The target is a DUF4377 domain-containing protein from Bacteria; the sequence shown may be one domain of it. The binder is a 67-residue minibinder.

Target sequence: MTVHAMPYVLRKIIIADHQVDCVGVAPQSCLLTKPAEQANADWEYRYSGIEGFDFEPNYEYTLLIKNTPISNPPADASSIHSTLIKVIEKQKTKS

Starting binder sequence: SSERDEIIRFLEEMVSEIADEADPEVIEEFSSMVEELKGADDEDEFYEIALEIQDKVIEWIKEKENE

The two are predicted to dock like this:
Amino acid sequence: MTVHAMPYVLRKIIIADHQVDCVGVAPQSCLLTKPAEQANADWEYRYSGIEGFDFEPNYEYTLLIKNTPISNPPADASSIHSTLIKVIEKQKTKS
Amino acid sequence: SSERDEIIRFLEEMVSEIADEADPEVIEEFSSMVEELKGADDEDEFYEIALEIQDKVIEWIKEKENE
Repeated sequence: MTVHAMPYVLRKIIIADHQVDCVGVAPQSCLLTKPAEQANADWEYRYSGIEGFDFEPNYEYTLLIKNTPISNPPADASSIHSTLIKVIEKQKTKS
Repeated sequence: SSERDEIIRFLEEMVSEIADEADPEVIEEFSSMVEELKGADDEDEFYEIALEIQDKVIEWIKEKENE
């Protein structure tokens, strides 16, 4: 078995309490994410959604997600499909 | 919950996938960790053990690929 032959990979990520304007194929909103094990890392732009996750502003989230490879992904699209497994933490931030 | 059952099944499958190539001691270690996972009452402990098992299996696979 090789690493890229795994059916999916579990990841724990932090989601910031706000989205930002960004440009993917066209102008859109991006989530801000980072690995939970690297809490002091810079935020990374996330252009694709997470199935089952409904973002709500003014909350910081810690999520457990499942990342599944997409067979024959469209050009200009993510090669990974992310699905929410569990909201580990949902913390209201101060206004 | 169904999330716990899905994670347990995923990790059992991963350990099973390497069982014919890994030494018995490695399989015993990973299987013992899966049994600890099934017994975890605290949700934070559950997720920590689950991710540790996944990381150990991935590390084993990477080392095997370099042989």

The site on the target joins a mostly nonpolar surface to a set of positive charges. M1, T2, M6, P7 and Y8 lie in loops, V3 in a helix, and V9, L10, R11, K12, L64, I85, K86 and I88 in strands. The starting binder meets it with helices 1 and 3. From helix 1, I7 and F10 cover L10 and its neighbours, M14 meets M6, and E17 lies against M1. From helix 3, Y47, L51 and Q54 cover the strands, while I58, I61 and K62 reach M6 and the first residues of the target. Binder acids E6, E43 and E48 pair with target lysines K66, K86 and K12.

Every structure and every outcome below is computed; nothing has been measured.

### Trial 1: E13->N, E25->S, E48->D

Three acidic residues of the binder change together: E13 in helix 1, E25 in helix 2 and E48 in helix 3. The predicted effect is positive, and the triple mutant becomes the parent. E48 forms a salt bridge with the target's K12, and D48 keeps it, as expected of a shorter side chain with the same charge. Positions 13 and 25 have no steady contact with the target before or after. The contacts therefore don't explain the gain, and it can't be assigned to any one mutation.

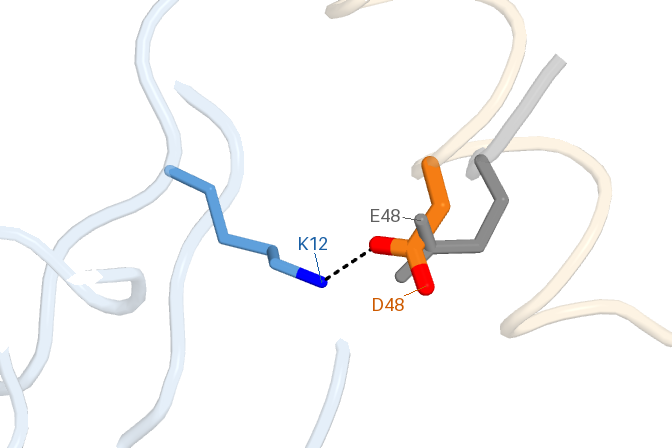
Close-up of E48->D with the target's K12, the old side chain in gray, the new one in orange and the target in blue. In every panel, a dashed line is a polar contact in that particular model; the description keeps to bonds found in a majority of the models.

### Trial 2: E3->D

The mutation shortens an acid near the start of helix 1. The result is a poorer predicted binder, so the parent stays. E3 only grazes the target's I85, whereas D3 forms a salt bridge with K66. Yet the whole binder shifts: F10 trades Y8 and L10 for V9, and D44 replaces E43 as the partner of K86. A likely reading is that one new charge pair doesn't repay the disturbed nonpolar contacts around F10.

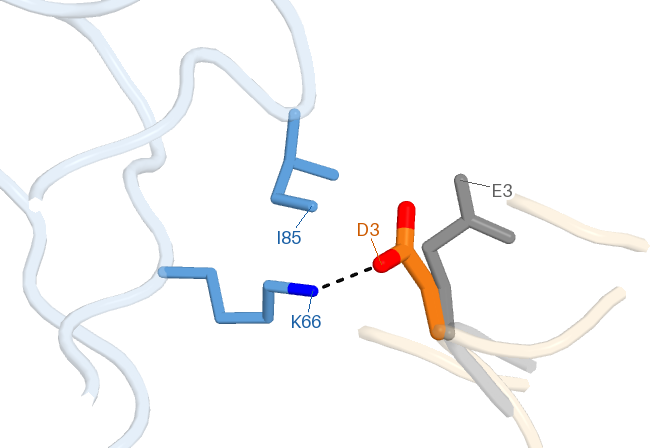
Close-up of E3->D with the target's K66 and I85, the old binder laid onto the new pose.

### Trial 3: D55->W, E65->I

Both mutations are in helix 3, and both replace an acid with a large nonpolar residue. The double mutant is expected to be a much weaker binder, and the parent is kept. In the parent, D55 lies at the edge of the target's R11, and E65 hydrogen-bonds to the backbone of V3. The model of the mutant is too uncertain to read contacts from, so neither the cause nor the share of each mutation can be told.

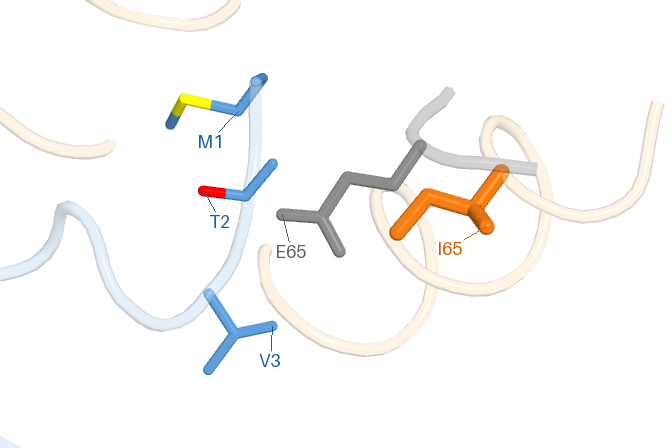
Close-up of E65->I with the target's M1, T2 and V3.

### Trial 4: D55->K

Here position 55 changes alone, from a negative to a positive side chain. The predicted effect is close to neutral, and the parent remains. D55 has only a marginal contact with the target's R11, and K55 has no steady one. With so little contact to lose, even a reversed charge seems to matter little here.

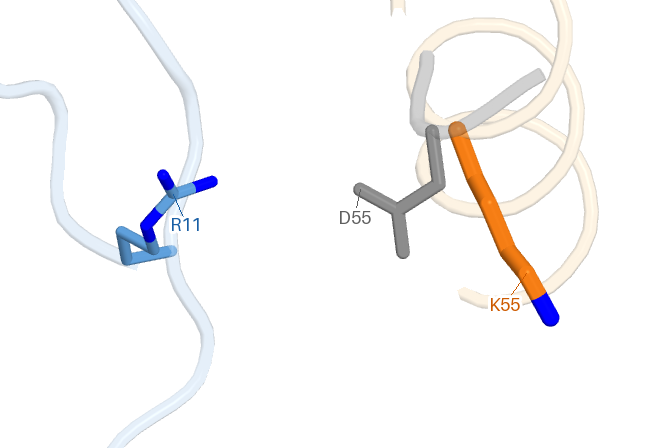
Close-up of D55->K with the target's R11.

### Trial 5: F10->M, E17->D

Two helix 1 residues that face the target change at once. The pair is predicted to bind about as well as the parent, which is not replaced. F10 lies against M6, P7, Y8 and L10 of the target; M10 keeps only P7 and Y8. E17 rests on M1, while D17 turns to H4. Elsewhere E3 pairs with K66 and D44 with K86, and I61 loses T2. These gains may offset the losses, since methionine is still nonpolar but covers less of the site.

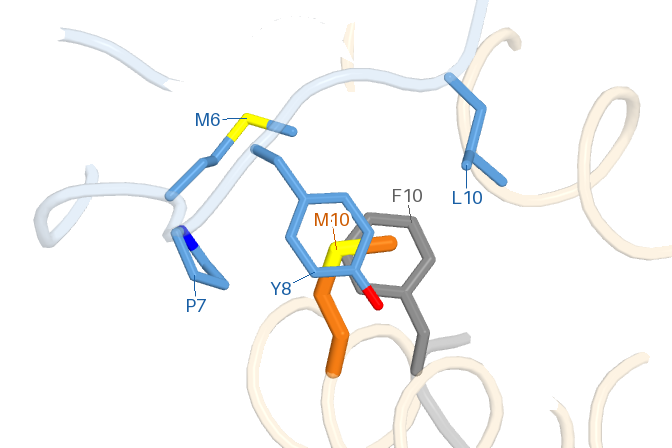
Close-up of F10->M with the target's M6, P7, Y8 and L10.

### Trial 6: Y47->I

A single mutation in helix 3 swaps an aromatic residue for a smaller aliphatic one. It is a far better predicted binder, and I47 is carried forward in the new parent. Y47 packs against L64, K86 and I88 of the target. I47 gives up K86 but holds L64 and I88. As the change is made alone, the predicted gain belongs to it. The likely reason is that a compact, wholly nonpolar side chain suits these two aliphatic neighbours better than a tyrosine with its polar hydroxyl.

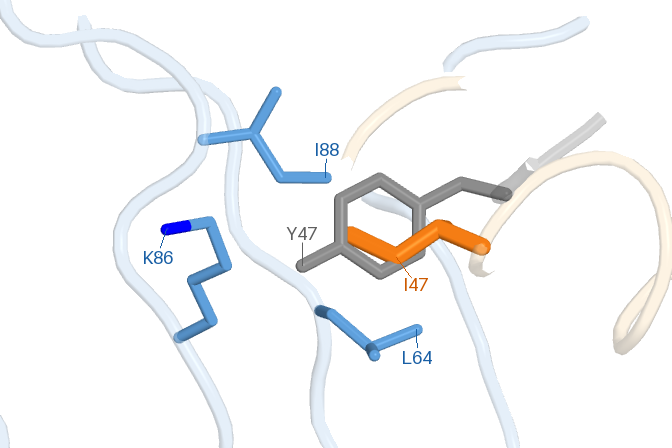
Close-up of Y47->I with the target's L64, K86 and I88.

### Trial 7: E6->D, F10->H

Both mutations are in helix 1: one shortens an acid, the other exchanges one aromatic ring for a more polar one. The double mutant is expected to be a stronger binder and becomes the parent. E6 has a salt bridge with the target's K66; D6 loses it and merely brushes Y8. H10 still packs on P7 and Y8, gives up L10, and adds a hydrogen bond to the backbone of Y8. That added polar contact may outweigh the lost salt bridge, though the two mutations aren't separated.

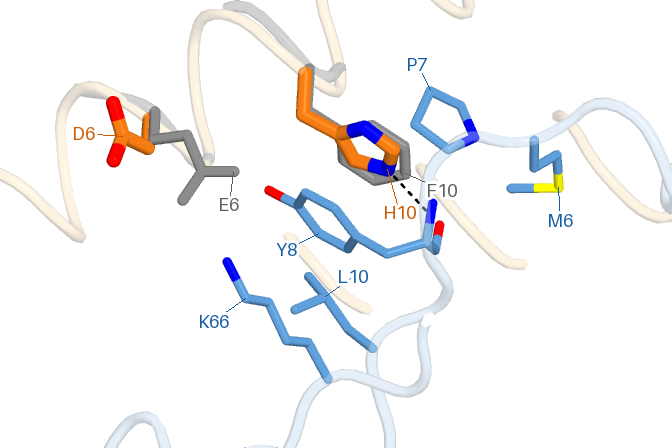
Close-up of F10->H and E6->D with the target's M6, P7, Y8, L10 and K66.

### Trial 8: D23->K

The mutation reverses a charge in the loop after helix 1. Predicted binding is essentially unchanged, and the parent stays. Neither D23 nor K23 has a steady contact with the target, which fits the flat result.

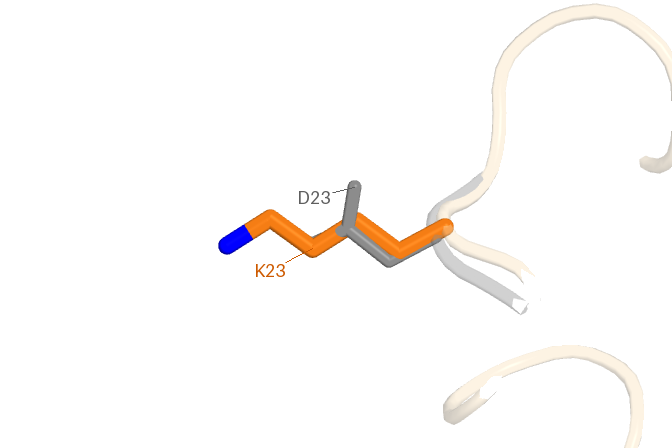
Close-up of D23->K, with no target residue near enough to be drawn.

### Trial 9: D41->P, I61->A, E67->Q

Two loop residues, D41 and E67, change together with I61 near the end of helix 3. The predicted effect is negative, and none of the three is kept. Positions 41 and 67 don't steadily touch the target in either version. I61 packs on M1, T2 and V3, but A61 only skims V3, and neighbouring K62 loses V3 too. The lost nonpolar cover is a plausible cause, although the loop mutations can't be ruled out.

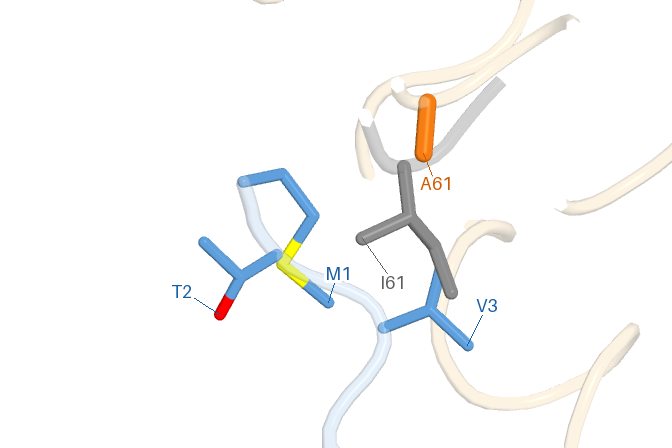
Close-up of I61->A with the target's M1, T2 and V3.

### Trial 10: I47->L, Q54->Y

Two contact residues of helix 3 change: one aliphatic side chain for another, and an amide for a larger aromatic. This is a far poorer predicted binder, and the parent holds. L47 packs on the target's K86 instead of L64 and I88. Q54 packs on V9 and L10 and hydrogen-bonds to the backbone of L10; Y54 bonds instead to the backbone of K12 and to the target's E37. The binder shifts as a whole, with H10 leaving P7 and E17 leaving M1. Tyrosine's bulk may force the shift, but the two mutations can't be told apart.

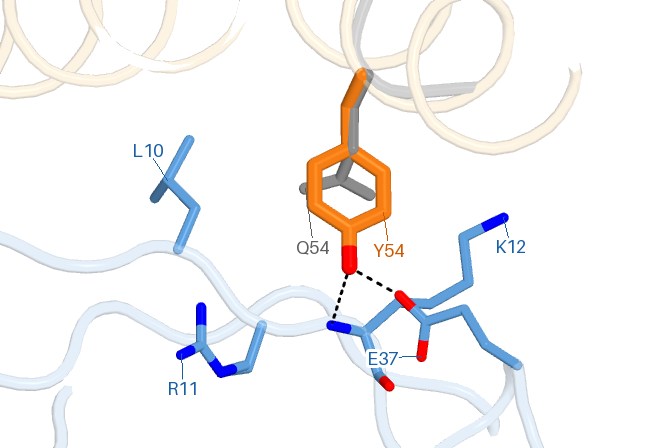
Close-up of Q54->Y with the target's L10, R11, K12 and E37, the old binder laid onto the new pose.

### Trial 11: D6->V, H10->L

Two polar side chains of helix 1 become aliphatic. The change is predicted to be nearly neutral, so the parent is retained. V6 grazes I85 where D6 grazed Y8. L10 packs on Y8 and K66; the side-chain hydrogen bond of H10 is gone, but the binder's own backbone at position 10 now bonds to Y8. E3 gains K86, while I47 loses L64. Gains and losses seem to balance.

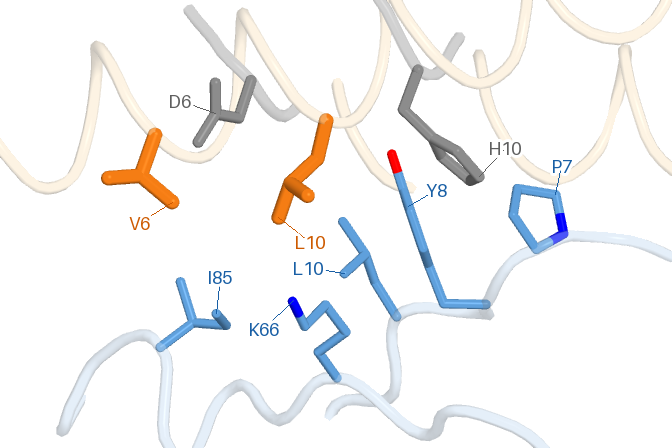
Close-up of H10->L and D6->V with the target's P7, Y8, L10, K66 and I85.

### Trial 12: A50->V

One small residue of helix 3 becomes slightly larger. The mutant is a poorer predicted binder, and A50 stays in the parent. Both versions only just reach the target's L10. Elsewhere I7 gains L10, I18 gains M1, and D55 pairs with R11. The contacts point the other way and don't explain the loss.

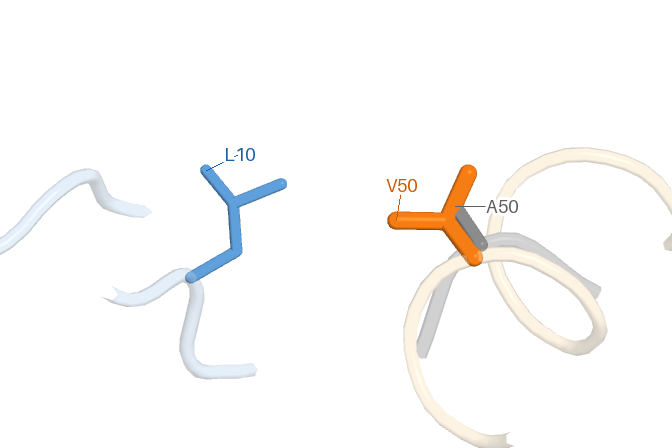
Close-up of A50->V with the target's L10.

### Trial 13: E43->Y, L51->W

Two helix 3 contact residues are replaced by large aromatics. Predicted binding is much weaker, and the parent is unchanged. E43 packs on the target's K86 and forms a salt bridge with it; L51 packs on L10 and K12. The mutant has no pose reliable enough to interpret. Tyrosine can't replace the negative charge of E43, but the share of each mutation is unknown.

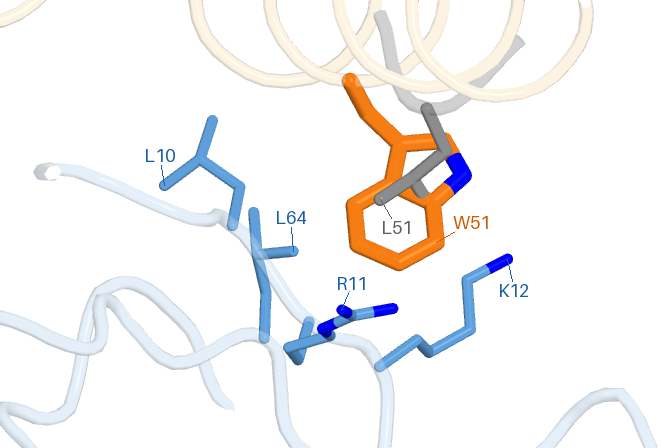
Close-up of L51->W with the target's L10, R11, K12 and L64.

### Trial 14: I7->V, I58->L, I61->V

Three isoleucines facing the target give way to other aliphatic residues. The triple mutant is expected to be a far weaker binder, and the parent keeps all three isoleucines. V7 leaves I85 and barely meets L10. L58 stays on M6. V61 loses M1, T2 and V3, and K62 loses V3. The shorter valines probably leave nonpolar surface uncovered, though the mutations come as a set.

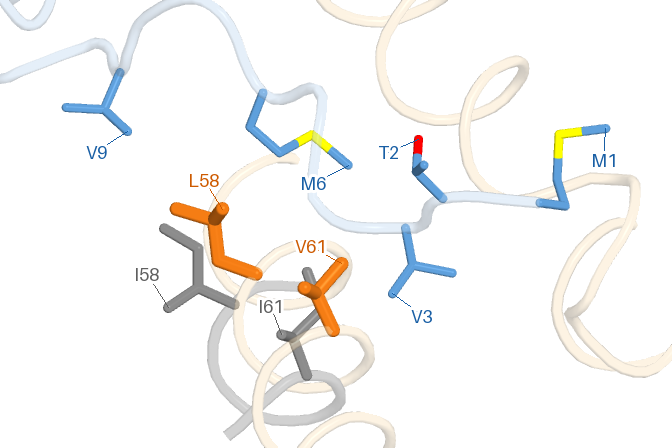
Close-up of I61->V and I58->L with the target's M1, T2, V3, M6 and V9.

### Trial 15: I7->M, H10->Y, V26->T

Two helix 1 contact residues change along with V26 in helix 2. The predicted effect is negative, and the parent stands. M7 packs on L64 rather than I85. Y10 keeps P7, Y8 and the hydrogen bond to the backbone of Y8, and adds L10. Position 26 has no steady target contact. The loss of I85 may contribute, but the contacts don't settle the matter.

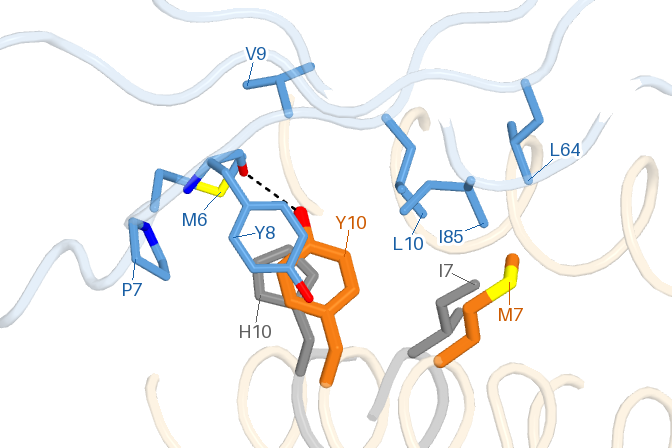
Close-up of H10->Y and I7->M with the target's M6, P7, Y8, V9, L10, L64 and I85.

### Trial 16: Q54->F, E65->K

Helix 3 exchanges an amide for an aromatic ring and an acid for a base. It is a much poorer predicted binder, and the parent is not replaced. F54 still packs on V9 and L10 and adds Y8, but can't make Q54's hydrogen bond to the backbone of L10. E65 lightly touches M1, T2 and V3; K65 has no steady contact. I47 also loses I88. The missing hydrogen bond is a plausible cause, not an isolated one.

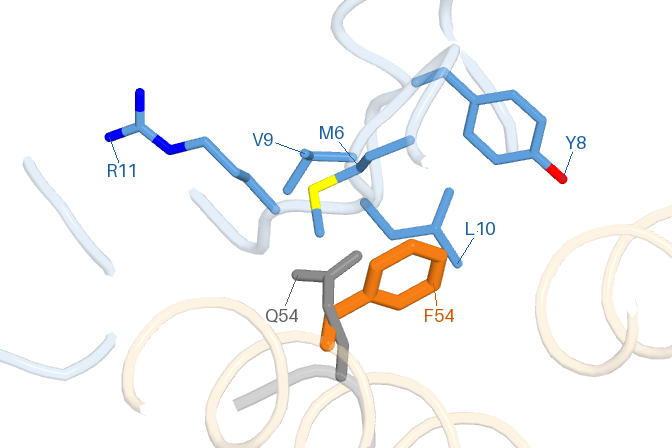
Close-up of Q54->F with the target's M6, Y8, V9, L10 and R11.

### The best design

The best design is the parent from trial 7. It carries E6->D, F10->H, E13->N, E25->S, Y47->I and E48->D, and is a far better predicted binder than the start.

Final binder sequence: SSERDDIIRHLENMVSEIADEADPSVIEEFSSMVEELKGADDEDEFIDIALEIQDKVIEWIKEKENE

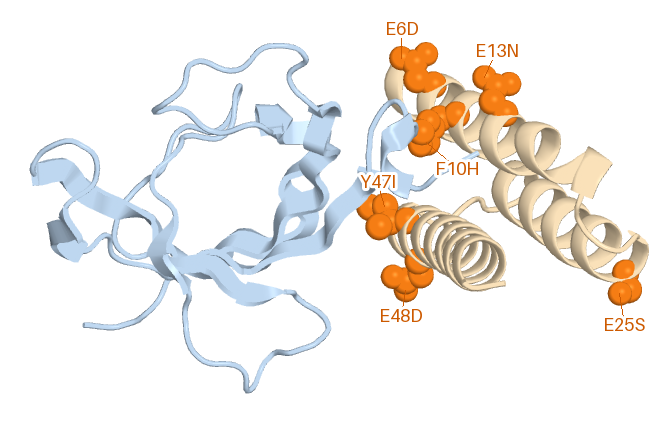
The whole final complex, with the target in pale blue, the binder in pale orange and the side chains that differ from the start as orange spheres.

### What this target wants from a binder

The predictions favor a nonpolar core edged with well-placed polar groups. Position 47 gives the clearest lesson: isoleucine against L64 and I88 is strongly favored over tyrosine. Leucine fared badly there, but only alongside Q54->Y. Isoleucine also looks worth keeping at 7, against I85, and at 61, against M1, T2 and V3; every set that replaced either one lost ground.

At 54, glutamine both packs on L10 and bonds to its backbone, and both sets with an aromatic there did much worse. Position 10 is more tolerant: histidine belongs to the best design, while methionine and leucine came in sets that held level with their parents. An acid at 48 suits K12, and one at 43 suits K86. At 3, glutamate is favored over aspartate, even though aspartate gains a salt bridge.

What to avoid, on these predictions, is added bulk at 50, and with less certainty large aromatics at 43, 51 and 55. Lysine at 55 or 23 changes little. A new contact is no guarantee of a better predicted binder: several mutants gained contacts and still fell behind, most clearly where the whole binder shifted.